# Mutating a minibinder against an LprI-like protein from Cupriavidus

The target is the lysozyme inhibitor LprI-like N-terminal domain-containing protein from Cupriavidus.

Target sequence: MIVKHAAALAVLAGACQFANAADCMEQAVTTVQMQSCAQETFDAANAEYAQEYRKLTKVLNARERQQLNASQKSFLEYQRRACELETGRTAGGSIGGVAVQLCQARLTQWRTGELKRLTDCQEGDVSCRRP

Starting binder sequence: GSSSSSAVKLVAIMQILLMIKIVEGSPFSDAEDMVEFMKDLIEDIEEEVDEVDKEDAKEILERVEELIKKVKNPKVKEKLKEAREKVKKVI

The predicted pose of the binder on its target:
Amino acid sequence: MIVKHAAALAVLAGACQFANAADCMEQAVTTVQMQSCAQETFDAANAEYAQEYRKLTKVLNARERQQLNASQKSFLEYQRRACELETGRTAGGSIGGVAVQLCQARLTQWRTGELKRLTDCQEGDVSCRRP
Amino acid sequence: GSSSSSAVKLVAIMQILLMIKIVEGSPFSDAEDMVEFMKDLIEDIEEEVDEVDKEDAKEILERVEELIKKVKNPKVKEKLKEAREKVKKVI
Repeated sequence: MIVKHAAALAVLAGACQFANAADCMEQAVTTVQMQSCAQETFDAANAEYAQEYRKLTKVLNARERQQLNASQKSFLEYQRRACELETGRTAGGSIGGVAVQLCQARLTQWRTGELKRLTDCQEGDVSCRRP
Repeated sequence: GSSSSSAVKLVAIMQILLMIKIVEGSPFSDAEDMVEFMKDLIEDIEEEVDEVDKEDAKEILERVEELIKKVKNPKVKEKLKEAREKVKKVI
């Protein structure tokens, strides 16, 4: 008799709570679930970006850090304008916040990839001597 | 002006939070450039948005106050206090 209730609890706890942020949007069916998932996706993208940004600054000299900061400013301006264009019709209300967070997360994830390429070049990849 | 869309306000807040996260994880000896950039970002955003949500403003202020308490370098601490005052203007 004791075995039956233990199995049911394990299934519920394991299946829903450990989905990564991308998978959680596929499973979301309510506005509240979509909002929570968009927030998780945004937070994860920002955490990875911040880690890669810091990693890159450690291998750059002072002039290169100034160039990185200038490019960062351009990226953030682009992101604001691009996400306003992409989500402007749905930005109001609760569902609008989901779209904005997902737009920012996607562009942040793309930019994170670019920072990783720059870091790899600084760590001795001679093929990265291009402009 | 006051006609900023909800998308612009949300993006701007999220960008400030991103820069705070970058500073939080940085060695304090290296943080001066990042804090200077965060100050510039806040100024640019102040020009684009009139007012932010109180919950977002509280979160930003709390995180900046935590950084001020943790930082030992006087130059970085003073720049963080300047950033704090600029955040208060966005509220």

All structures and changes in binding described here are computed predictions, and none has been checked by experiment.

## The binder's first helix and its surroundings

Problem: What does M14S/Q15M do to the starting design, which serves as the first parent?

Solution: It is predicted to diminish binding sharply. In the parent, binder M14 lies against target F42, Q101 and Q104, while binder Q15 hydrogen-bonds to target Q79, R80 and the backbone of L76. Methionine cannot reproduce that network, a plausible cost, although the mutant yields no reliable bound structure to check.

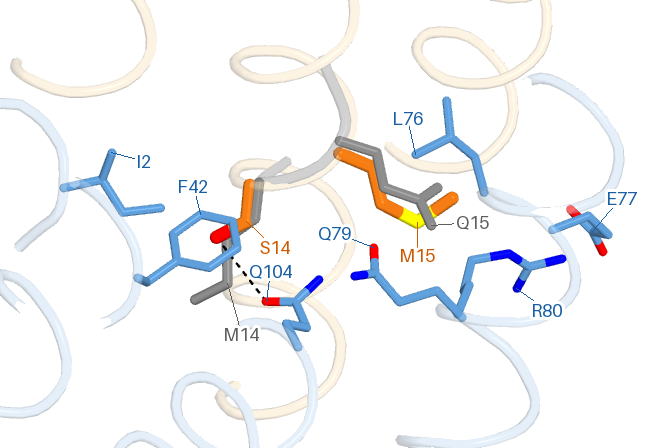
M14S/Q15M near target F42, L76, Q79, R80 and Q104, with old side chains gray, new ones orange and target residues blue. These views use one predicted model apiece and draw its polar contacts as dashes; some don't hold up in repeat predictions, and the text doesn't count them.

Problem: How does S5K/M19Y/I22Q compare with the parent?

Solution: It ranks lower. Binder S5 has no lasting contact and M19 only grazes target Q72, but binder I22 nestles against target Y49, A50 and Y53. A polar glutamine may suit that largely nonpolar patch poorly, though the mutant's placement is uncertain and the other mutations could contribute.

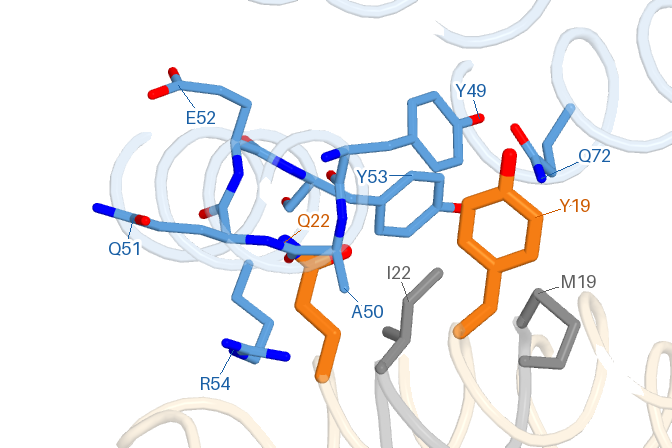
I22Q and M19Y overlaid on the parent's pose, near target Y49, A50, Y53 and Q72.

Problem: What follows from G25A/P27V/E59R, in the binder's loop and third helix?

Solution: Predicted binding is essentially unchanged, so the parent stays. Binder A25 now rests on target A50 and R54, V27 loses proline's faint contact with target K58, and R59 just reaches target Q39. A salt bridge forms between binder D30 and target R65, while one between binder E48 and target R80 disappears. These changes may offset each other.

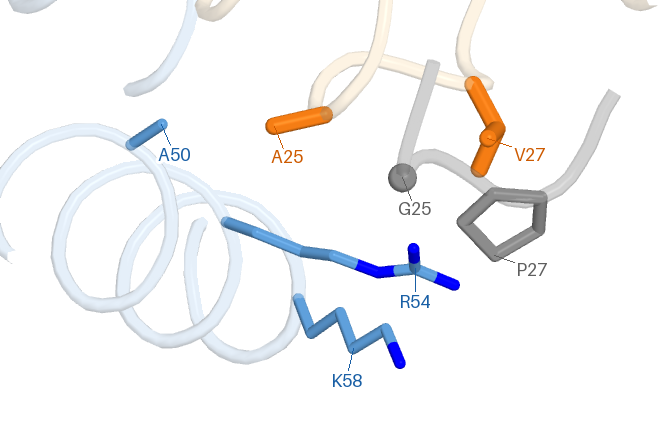
G25A and P27V beside target A50, R54 and K58.

Problem: How does the first helix respond to A7L/L10Y/M14L?

Solution: The result is a predicted loss. In the parent, binder A7 skims target T87, A91 and V100, binder L10 leans on target V100, and binder M14 meets target F42, Q101 and Q104. Enlarging two neighbors together might crowd the surface, but without a dependable model of the complex no single mutation can be blamed.

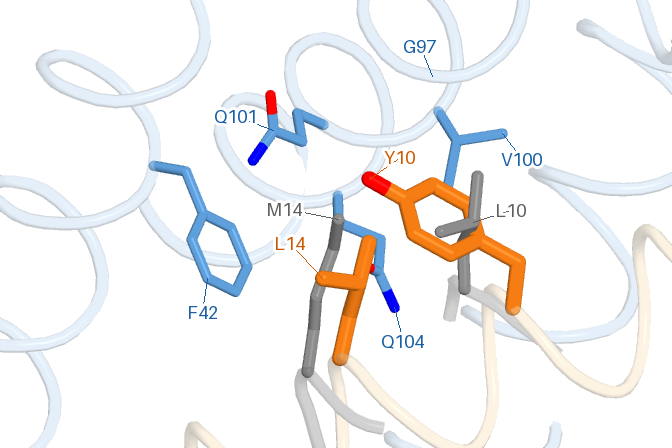
M14L and L10Y with target F42, G97, V100, Q101 and Q104.

Problem: What is the effect of L18F/F37H/I45L, spread over two helices?

Solution: It is expected to reduce affinity. Binder L18 sits against target N46 and Y49, F37 covers target Q72, K73 and L76, and I45 lightly touches target R80. Phenylalanine may be too bulky at position 18, and histidine offers less nonpolar surface at 37. The mutant's binding geometry is too uncertain to test either idea.

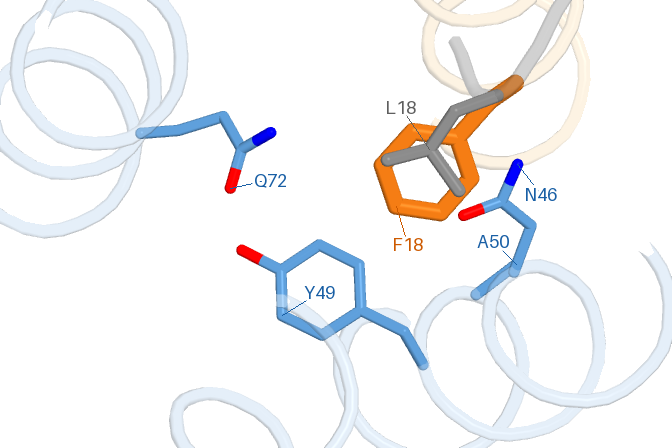
L18F near target N46, Y49, A50 and Q72.

Problem: Where does V11Q/Q15I rank?

Solution: It ranks far lower, and no trustworthy complex emerges. The parent's V11 contacts target R80 and Q104, and its Q15 hydrogen-bonds to target L76, Q79 and R80. The mutant reverses the nonpolar and polar character of these positions, which probably mismatches one or both sites.

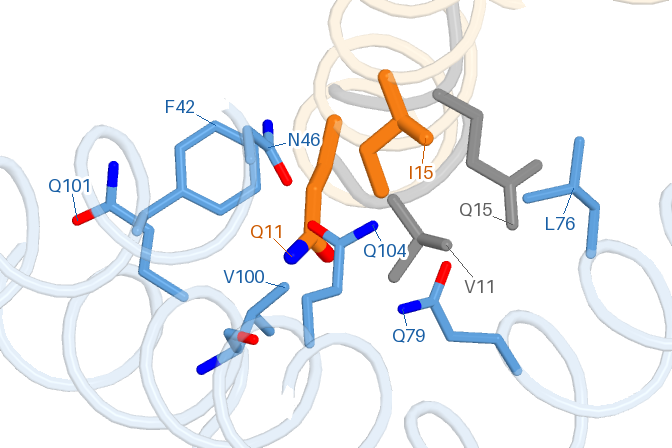
V11Q/Q15I superimposed on the parent's pose, with target L76, Q79, V100 and Q104.

Problem: What happens with I22Q/P27Y?

Solution: This pair is predicted to diminish binding, and its position on the target is unresolved. Binder P27 makes only glancing contact with target K58, whereas I22 occupies the patch at target Y49, A50 and Y53. Both mutants containing I22Q lose ground, suggesting a preference for a nonpolar residue there, although neither tests it alone.

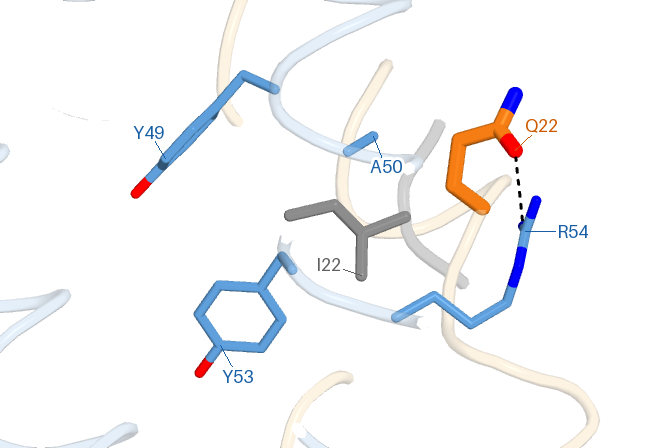
I22Q beside target Y49, A50, Y53 and R54.

Problem: How do the three acidic residues of V11E/G25D/I45E fare?

Solution: They bring a large predicted loss. Binder G25 and I45 hardly reach target R54 and R80, respectively, while V11 presses against target R80 and Q104. Partly burying a charge at position 11 could be costly even beside an arginine, but there is no credible bound model to confirm this.

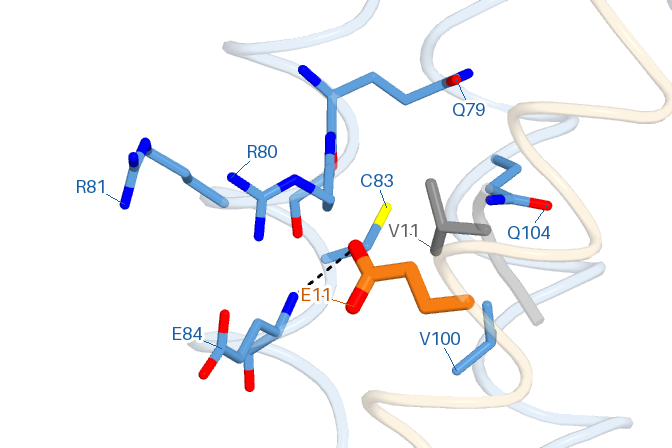
V11E among target R80, C83, E84, V100 and Q104.

Problem: What does V8I/L18I/I45Y do?

Solution: The mutant ranks lower and cannot be placed with confidence. In the parent, binder V8 contacts target E84, L18 contacts target N46 and Y49, and I45 brushes target R80. Isoleucine branches closer to the backbone than leucine, so shape may matter at position 18, though either other mutation could be responsible.

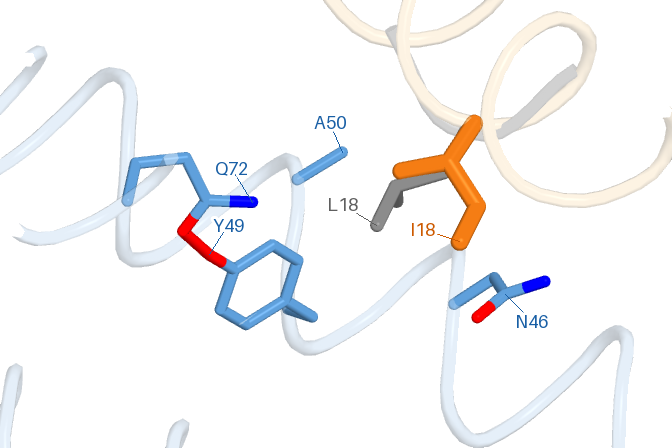
L18I with target N46, Y49, A50 and Q72.

## The target surface from R65 to Q104

Problem: How does V11I/M14G/M34D compare with the starting design?

Solution: It is predicted to boost binding and becomes the parent. Binder I11 keeps the contact with target R80 and a backbone hydrogen bond with Q104, and adds target C83 and E84. Binder G14 gives up most of methionine's contacts, but L17 now reaches target F42. Binder D34 trades packing on target T57 for a slight touch of R65, and binder F37 leaves target K73 and L76. The larger residue at 11 and smaller one at 14 may seat the helix better, but their effects are not separated.

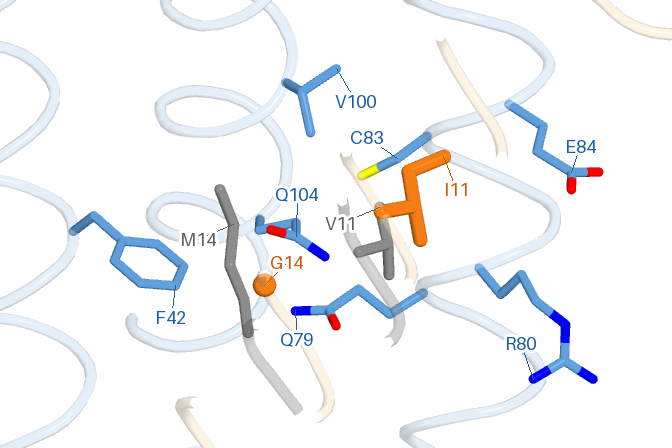
V11I and M14G near target F42, R80, C83, E84 and Q104.

Problem: What does L10Y do on its own in this parent?

Solution: It is expected to enhance affinity and is carried forward. Binder Y10 retains leucine's contacts with target A91, G97 and V100 and extends to G96. Glycines leave the target's backbone exposed, and a flat ring probably covers it well. The earlier loss with A7L/L10Y/M14L may therefore reflect the accompanying mutations or the different parent.

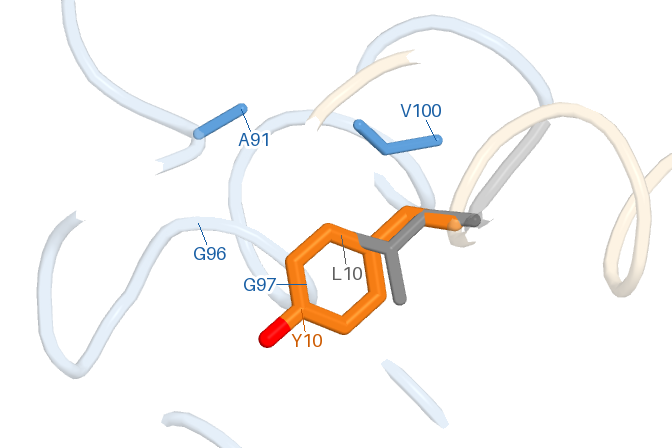
L10Y against target A91, G96, G97 and V100.

Problem: What comes of Q15W/D44E?

Solution: A large predicted loss follows. Binder W15 lies on target L76 and R80 and still hydrogen-bonds to Q79, but lacks glutamine's hydrogen bond to R80. At binder position 44, the salt bridge moves from target K73 to R80, and the glutamate comes near the like-charged target E77. Binder L17 also loses target F42. Both the bulky ring and charge repulsion are plausible causes.

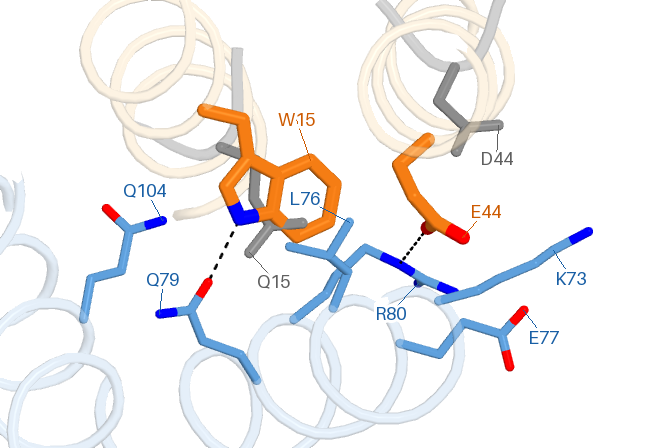
Q15W/D44E with target K73, L76, E77, Q79 and R80.

Problem: How does S6R/D34N affect the interface?

Solution: It is expected to reduce affinity greatly. Binder R6 adds target G92 to serine's contact with A91. However, binder N34 loses the salt bridge that D34 makes with target R65 in the current parent, and binder D33 loses its bridge too. Lost charge pairing may explain the result, although the arginine could also play a part.

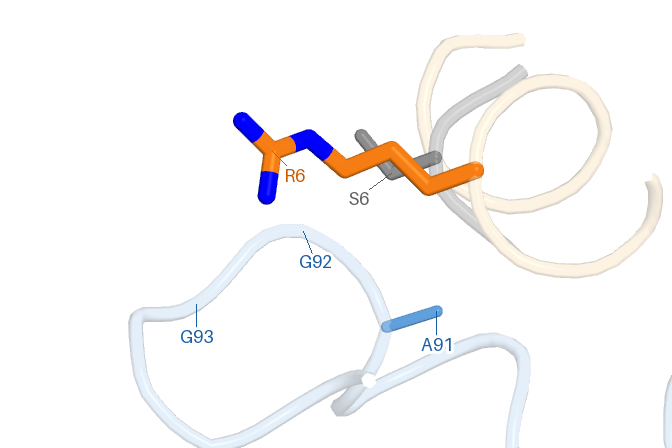
S6R beside target A91, G92 and G93.

Problem: Where does L18F/D34L/F37K stand against the parent?

Solution: It ranks far lower, with no convincing bound arrangement. The mutations alter binder L18 at target N46 and Y49, remove the charge paired with target R65, and replace the ring resting on target Y53 and N69. As in the earlier mutant with L18F, position 37 changes too, so the cause remains ambiguous.

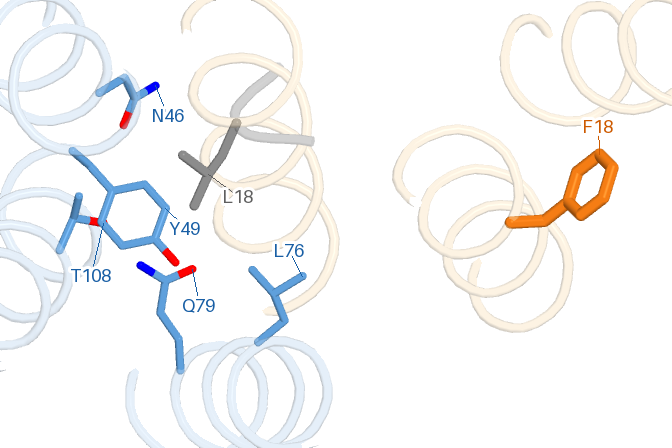
L18F laid onto the parent's pose, near target N46, Y49, L76, Q79 and T108.

Problem: What does the single mutation A7I do?

Solution: It is predicted to diminish binding. Binder A7 scarcely meets target G88 and A91, whereas I7 lies against target G96 and V100, and binder Y10 gains a hydrogen bond to the backbone of target G93. Farther away, binder D33 and D34 lose their salt bridges to target R65, and binder F37 leaves target Y53. Extra bulk here may tilt the binder, trading distant contacts for local ones.

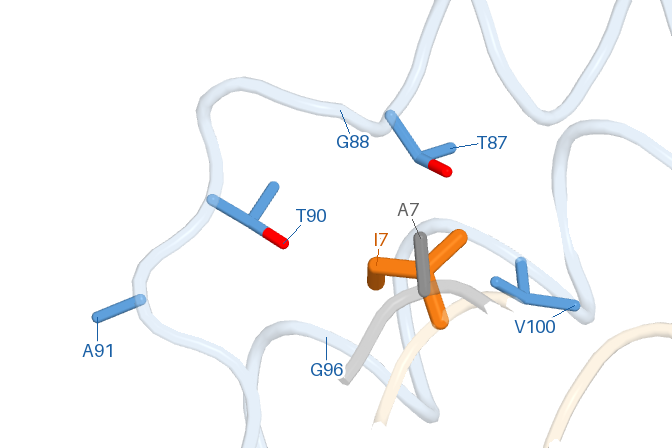
A7I near target G88, A91, G96 and V100.

## The target surface around Q39, F42 and N46

Problem: What is the effect of L18Q/E59R?

Solution: It gives a large predicted gain and becomes the parent. Binder Q18 keeps leucine's packing on target N46 and Y49 and adds hydrogen bonds to target N46, Q72 and T108. Binder R59 lies against target Q35 and hydrogen-bonds to Q39, where glutamate had no stable contact. The binder shifts, bringing its M19 onto target Q72 and giving up the salt bridges to target R65. Glutamine probably satisfies polar groups that leucine can only cover. E59R also appears in an earlier neutral mutant, which hints at a leading role for L18Q without isolating it.

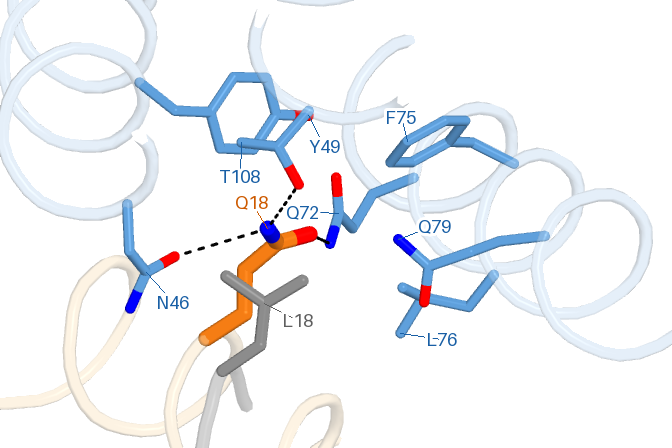
L18Q among target N46, Y49, Q72 and T108.

Problem: How does L17Q/G25A fare in this parent?

Solution: It ranks far lower and is not kept. Binder L17 rests on target F42, but Q17 only grazes target Q39, F42 and N46. Although binder A25 gains contact with target A50, binder Q18 loses its hydrogen bond to target Q72, and M19 loses its packing there. Weaker nonpolar contact at position 17 may loosen the helix, though G25A could contribute.

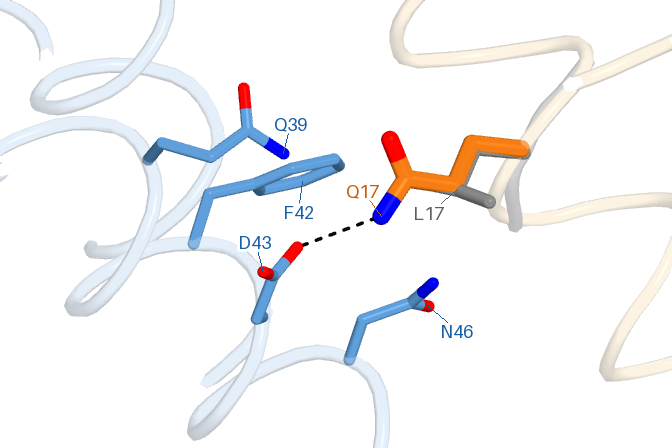
L17Q beside target Q39, F42, D43 and N46.

## The whole interface

The best design carries L10Y/V11I/M14G/L18Q/M34D/E59R. It ranks far higher than the start, and its interface is predicted with confidence.

Final binder sequence: GSSSSSAVKYIAIGQILQMIKIVEGSPFSDAEDDVEFMKDLIEDIEEEVDEVDKEDAKRILERVEELIKKVKNPKVKEKLKEAREKVKKVI

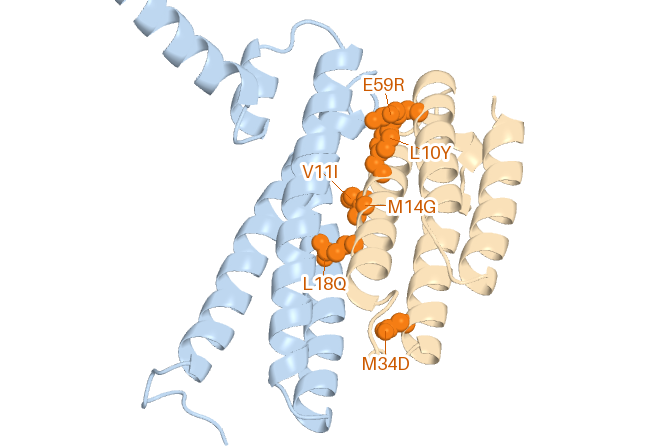
The final complex, with the target pale blue, the binder pale orange and side chains that differ from the start as orange spheres.

The predictions favor a binder whose first helix matches nonpolar and polar patches in turn. It offers tyrosine at 10 to target G96, G97 and V100, isoleucine at 11 to target R80, C83 and E84, leucine at 17 to target F42, and isoleucine at 22 to target Y49, A50 and Y53. Among these, glutamine at 15 hydrogen-bonds to target Q79 and the backbone of L76, and glutamine at 18 to target N46, Q72 and T108. Binder position 7 does better with alanine than isoleucine, and 14 accommodates glycine.

The other helices lend support. In the final model, binder D34 pairs with target K73 and N69, binder F37 covers target K73 and L76, and binder R59 reaches target Q35 and Q39.

The predictions disfavor extra bulk at binder position 7, polar or acidic residues at 11, glutamine at 17 or 22, phenylalanine or isoleucine at 18, and replacing Q15, D34 or F37. Apart from A7I, these warnings come from combined mutations and are less certain. Added contacts appear worthwhile only when weighed against what the rest of the interface loses.